# Fitting a nanobody to a winged helix-turn-helix regulator

How can a binder grip a surface rich in charged and polar groups that water already solvates well? Each group it buries needs a replacement partner in the right place. That is the problem posed by this site on a winged helix-turn-helix transcriptional regulator from Bacillota.

Target sequence: MLKIKCPVGITQNIIAGKWKLVIIWTLKDGVLRFNELLRALPEIRQGYLTQQLRELERDGLVHREVYREVPPKVEYSLTDMGHKFLKVMDKMFE

Starting nanobody: EVQLVESGGGLVQPGGSLRLSCAASGYTFNGYAMGWYRQAPGKGREFVAAILYADDGKYADSVKGRFTISRDNSKNTVYLQMNSLRAEDTAVYYCAAARRYGSEPDYWGQGTQVTVSS

All structures and rankings here are computed estimates of the interface and its quality, untested by experiment. Each variant is compared with the template, the best design so far. Numbering runs sequentially along each chain, without an antibody scheme. Residues belong to the nanobody unless marked as the target's, and CDR1, CDR2 and CDR3 are its binding loops.

## The tyrosines and arginines of the binding loops

Problem: How does the starting design respond to Y32G/Y53L, in CDR1 and CDR2?

Solution: It ranks far worse. In the template, Y32 lies against target V31 and E75 and hydrogen-bonds to the latter, while Y53 bonds to target D80 and rests on target H83. Neither replacement has a ring or hydroxyl, but the variant cannot be placed reliably, so its contacts are unknown.

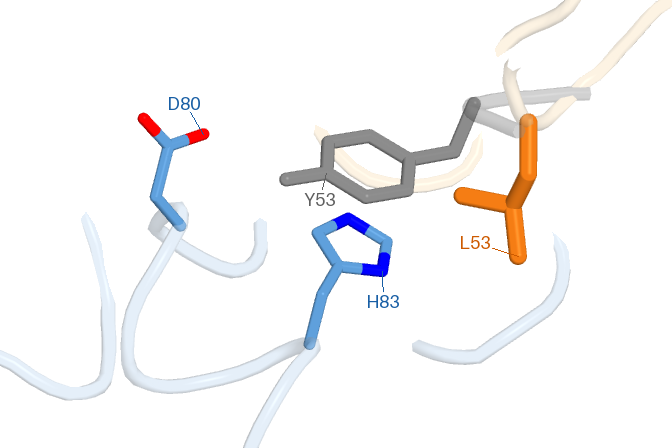
Y53L is overlaid on the template's pose near target D80 and H83, with the old side chain gray, the new one orange and target residues blue. In every panel, a dashed line is a polar contact in that particular model; a bond that most other predictions lack is treated as absent in the text.

Problem: What follows from R99Q/R100S in CDR3?

Solution: This variant ranks far worse. R99 forms a salt bridge with target E36 and pairs backbones with target V31; R100 hydrogen-bonds to the backbone of target T26 and G30. No dependable pose emerges with the shorter, neutral replacements, perhaps for lack of reach and charge.

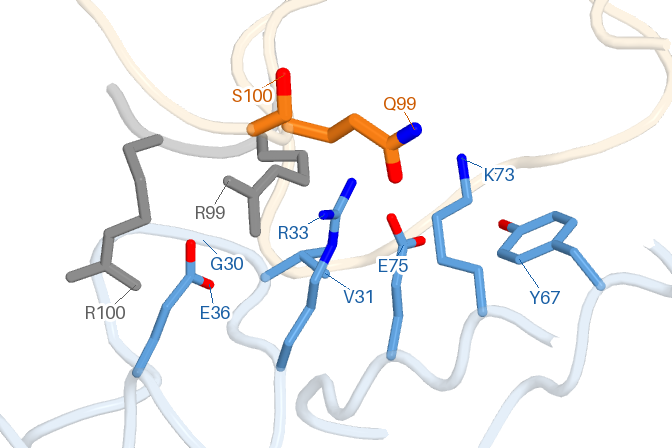
R99Q/R100S is overlaid on the template's pose beside target G30, V31, R33 and E36.

Problem: Where does Y32L/Y53F, with its two hydrophobic replacements, rank?

Solution: It ranks worse. L32 only grazes target V31 and loses target E75. F53 sits against target L78 and H83 but has no hydroxyl for target D80. New salt bridges, from D55 to target K87 and R99 to target E75, apparently fail to compensate.

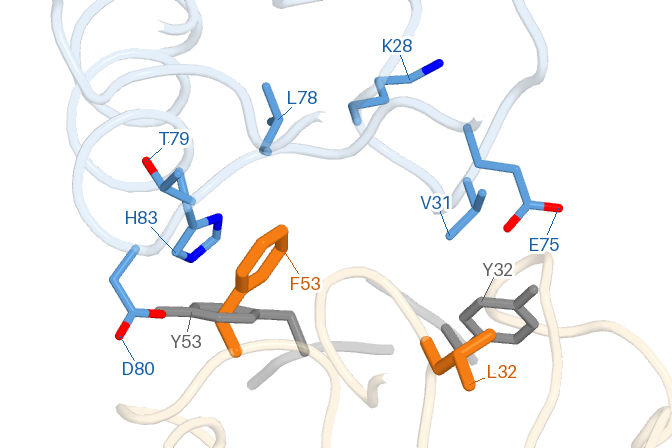
Y32L/Y53F is shown with target V31, E75, L78, D80 and H83.

Problem: How does R99W/Y107I, within CDR3, fare?

Solution: The pair ranks far worse and yields no trustworthy pose. Tryptophan cannot reproduce the salt bridge from R99 to target E36, nor isoleucine the hydrogen bond from Y107 to target K73. Either loss could contribute.

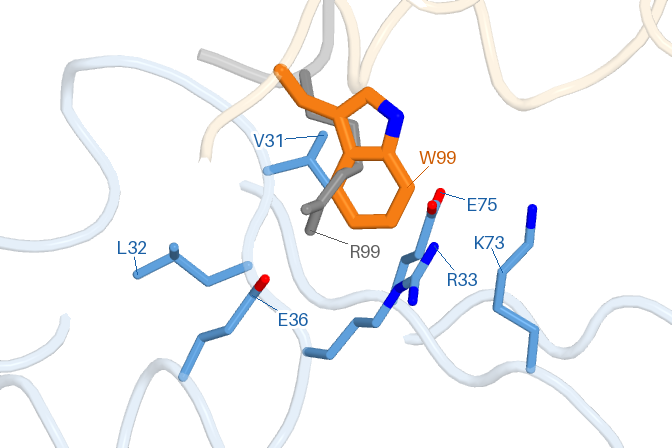
R99W is overlaid on the template's pose near target V31, R33 and E36.

## The edges of the interface

Problem: What is the effect of T28S/A54K, in CDR1 and CDR2?

Solution: The variant ranks better and becomes the template. S28 keeps the backbone hydrogen bond to target Y67 and leans on target E65, where threonine leaned on target H63. K54 brushes target D80, whereas alanine had no steady partner. Y53 gains contact with target K87, and Y107 loses its bond to target K73. Charge attraction may help, but these small shifts offer no clear explanation.

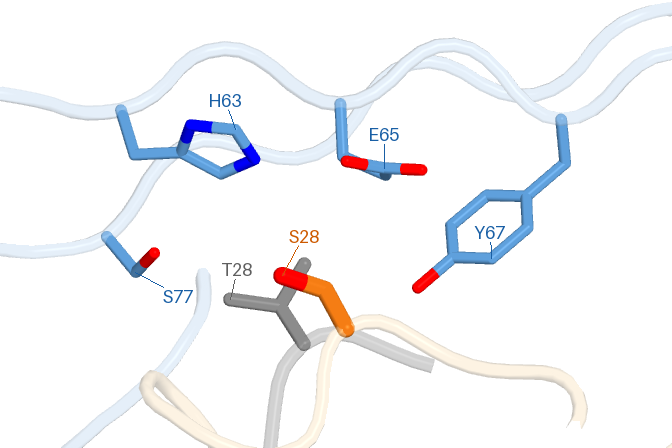
T28S is shown with target H63, E65 and Y67.

Problem: How does S28K/Y101R, adding positive charge to CDR1 and CDR3, compare?

Solution: It ranks better, and both substitutions join the template. K28 lies along target H63 and E65, retaining the backbone bond to target Y67. R101 preserves tyrosine's packing and backbone pairing with target D29, adding a salt bridge to it and a hydrogen bond to the backbone of target K28. Both cations plausibly suit their acidic neighbours, though their contributions cannot be separated.

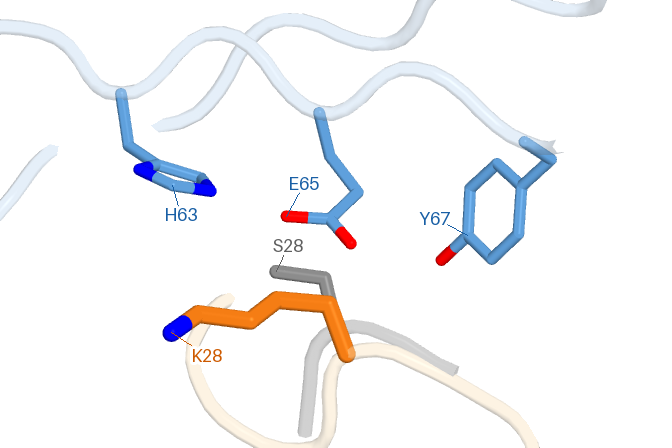
S28K is shown with target H63, E65 and Y67.

## The target loop under CDR3 and the helix beside CDR2

Problem: What happens when Y53R/R100Y exchanges residue types between CDR2 and CDR3?

Solution: The exchange ranks far worse. R53 forms a salt bridge with target D80 and still meets target H83. Y100 keeps arginine's packing and its bond to the backbone of target T26, but not that to target G30. R101 also loses its bond to target K28. A lone hydroxyl may serve this loop less well than arginine's spread of donors.

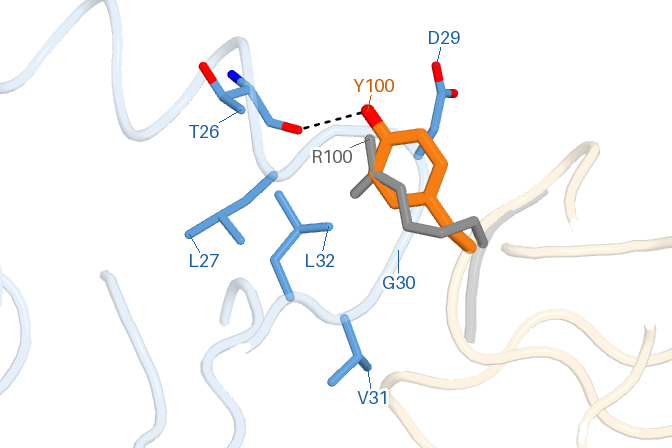
R100Y is shown against target T26, D29, G30 and L32.

Problem: Where does the CDR3 variant R100K/Y107P stand?

Solution: It ranks far worse. K100 merely skims target D29 and G30, without arginine's bonds to the backbone, suggesting that charge alone is insufficient. P107 gives up a faint contact with target K73 and might also distort CDR3. Elsewhere, Y53 lets go of target D80.

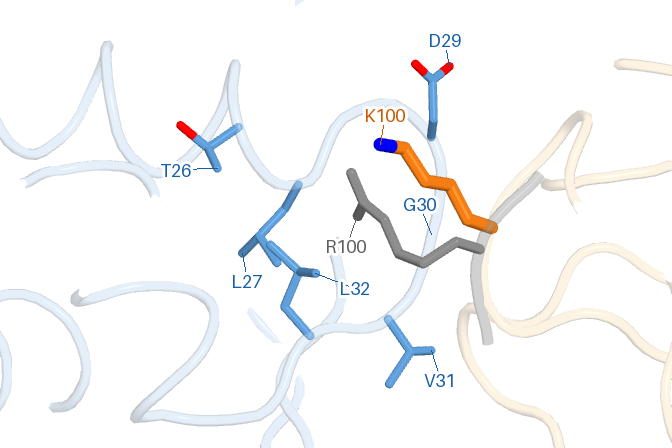
R100K is shown against target T26, D29, G30 and L32.

Problem: What comes of placing adjacent asparagines in CDR3 with R100N/R101N?

Solution: The result ranks far worse. N100 retains only packing against target D29, and N101 only backbone pairing with it. Short, neutral amides seem unable to replace the arginines' hydrogen bonds and salt bridge.

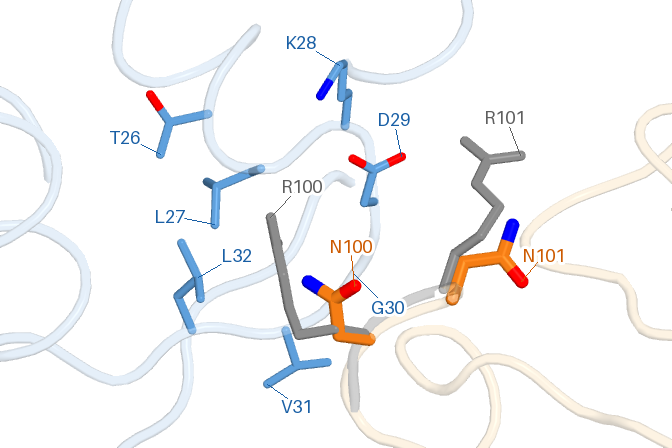
R100N/R101N is shown with target T26, K28, D29 and G30.

Problem: How does N30W/Y53L, in CDR1 and CDR2, perform?

Solution: It ranks worse. N30 has no steady partner in this template, while W30 covers target H63 and E65. L53 keeps target H83 but loses target D80. Y27 gains bonds to target K73 and E75 as K28 loses its backbone bond to target Y67. With such mixed changes, the cause is uncertain.

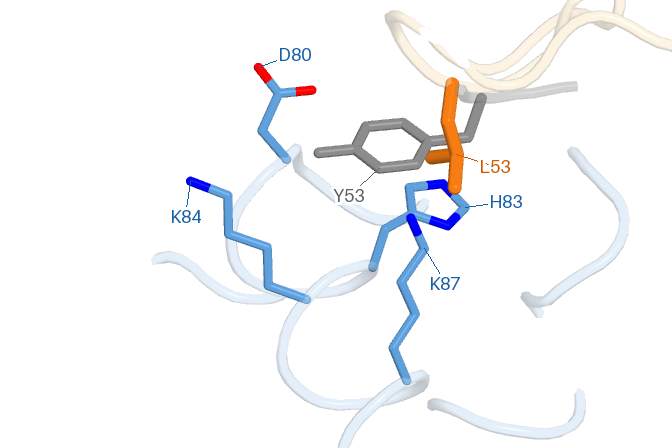
Y53L is shown beside target D80, H83 and K87.

Problem: What does Y53Q/R100I do across CDR2 and CDR3?

Solution: This combination ranks far worse. Q53 trades the hydrogen bond to target D80 for one to target H83. I100 still rests on target D29, G30 and L32, but its side chain cannot bond to their backbone. Covering this loop, it appears, may not be enough.

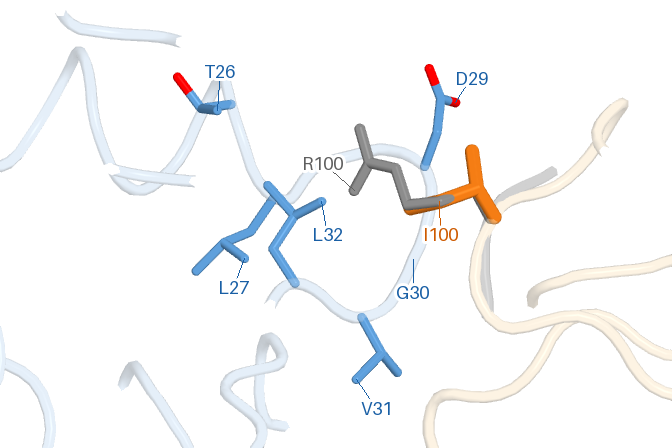
R100I is shown against target T26, D29, G30 and L32.

## CDR1 and the target's strands

Problem: How does Y32R/R99L, in CDR1 and CDR3, rank?

Solution: It ranks far worse. R32 forms a salt bridge with target E75 and bonds to target Y67, but loses tyrosine's packing and approaches the positive target K73. L99 escapes the like charge of target R33 and still touches target V31, yet forfeits backbone pairing there and the salt bridge to target E36. The losses presumably outweigh the gains.

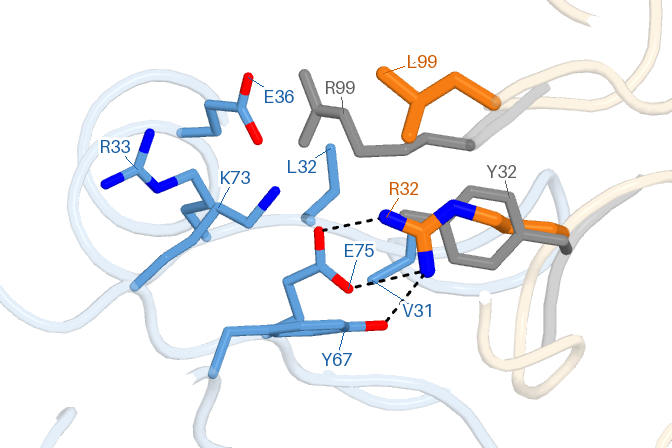
Y32R/R99L is shown with target V31, R33, E36, Y67, K73 and E75.

Problem: What results from the branched side chains of G31T/Y32V in CDR1?

Solution: The variant ranks far worse. G31 lightly touches target G30, V31 and S77, whereas T31 grazes only target V31. V32 has no lasting contact, probably being too short to fill tyrosine's place against target V31 and E75.

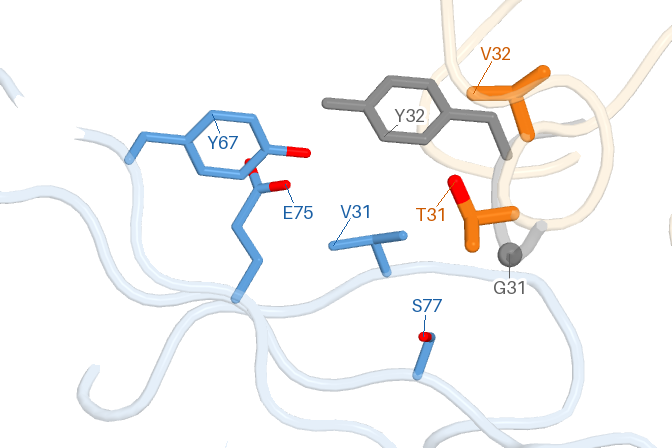
G31T/Y32V is shown with target V31, E75 and S77.

Problem: How does Y32N/Y53F, in CDR1 and CDR2, compare with the template?

Solution: It ranks far worse. N32 hardly reaches target V31 and misses target E75, so polarity alone seems a poor stand-in for tyrosine. F53 lies against target H83 and K87, without the bond to target D80.

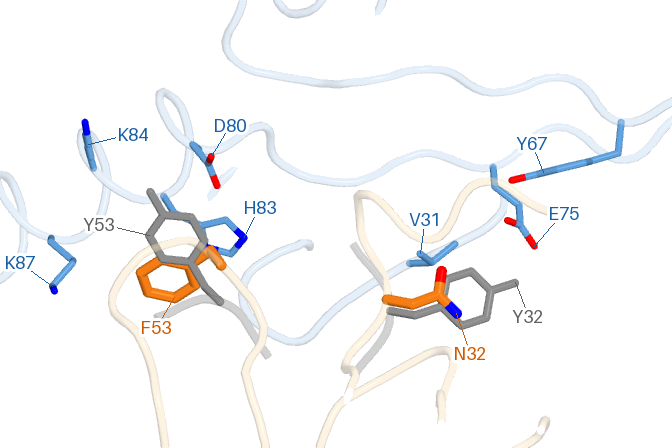
Y32N/Y53F is shown with target V31, E75, D80, H83 and K87.

Problem: What is the outcome of N30I/A33P within CDR1?

Solution: The pair ranks better and is carried forward. Neither old residue has a steady contact; now I30 settles against target H63 and P33 brushes target D29 and G30. Y27 gains hydrogen bonds to target K73 and E75, although K28 loses its backbone bond to target Y67 and Y53 its bond to target D80. Added packing and a stiffer loop may together seat CDR1 more favorably.

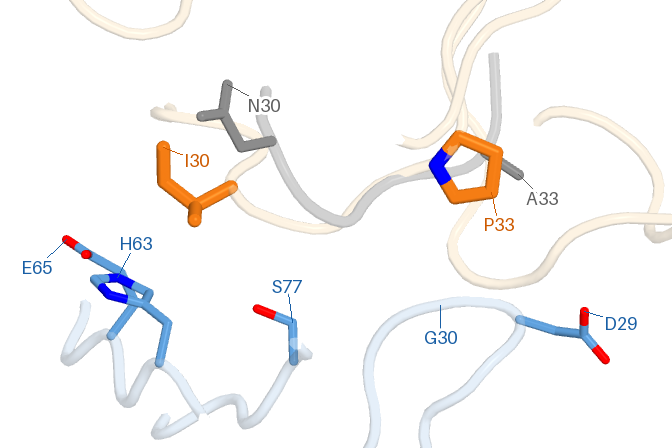
N30I/A33P is shown with target D29, G30 and H63.

Problem: How does F29Y/P33L, also in CDR1, fare?

Solution: It ranks far worse. In the template, F29 makes a backbone hydrogen bond to target Y67 and P33 skims target D29 and G30. Neither replacement holds a contact. Y53 regains target D80, but Y27 loses its bonds to target K73 and E75, suggesting that CDR1 shifts.

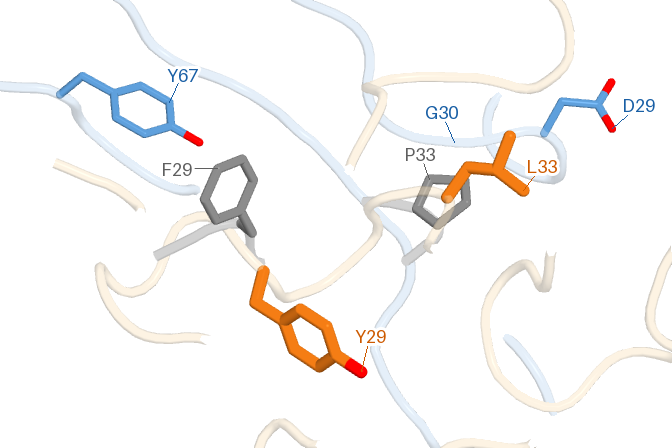
F29Y/P33L is shown with target D29, G30 and Y67.

Problem: Where does the CDR1 variant G31R/Y32S place?

Solution: This one ranks far worse. R31 presses on target H63 and S77, going beyond glycine's light contacts, while I30 loses target H63, possibly crowded out. S32 only grazes target V31 and lacks tyrosine's bond to target E75.

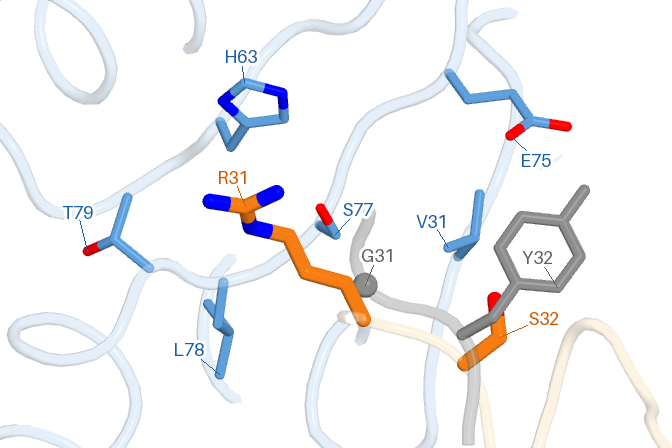
G31R/Y32S is shown with target V31, H63, E75 and S77.

## The whole interface

The best design carries T28K/N30I/A33P/A54K/Y101R and ranks far better than the start, with a confidently predicted interface.

Final sequence: EVQLVESGGGLVQPGGSLRLSCAASGYKFIGYPMGWYRQAPGKGREFVAAILYKDDGKYADSVKGRFTISRDNSKNTVYLQMNSLRAEDTAVYYCAAARRRGSEPDYWGQGTQVTVSS

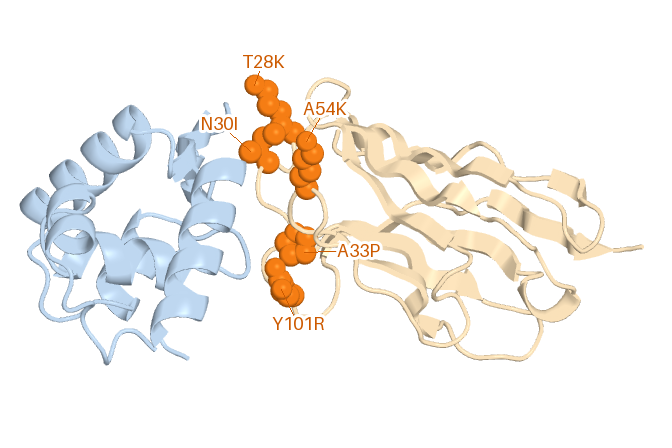
The final complex shows the target in pale blue and the binder in pale orange, with side chains that differ from the start as orange spheres.

Because substitutions come in pairs, each position's role is an inference. The predictions favor a run of arginines in CDR3. R99 pairs backbones with target V31 and forms a salt bridge with target E36, R100 bonds to the backbone of target T26 and G30, and R101 engages target D29 through both backbone and charge.

Against the strands, they favor tyrosines that both pack and hydrogen-bond: Y32 at target V31 and E75, and Y27 at target Y67, K73 and E75. Around these sit a cation, K28, opposite target E65, a hydrophobic I30 on target H63, and F29, G31 and P33, which may shape the loop. Tyrosine is also preferred at position 53, against target H83 and K87, though its bond to target D80 appears dispensable.

The predictions disfavor every variant that replaces Y32, Y53, R99 or R100, even when charge is preserved or a new salt bridge forms. They favor keeping those side chains and adding complementary charge and packing around them.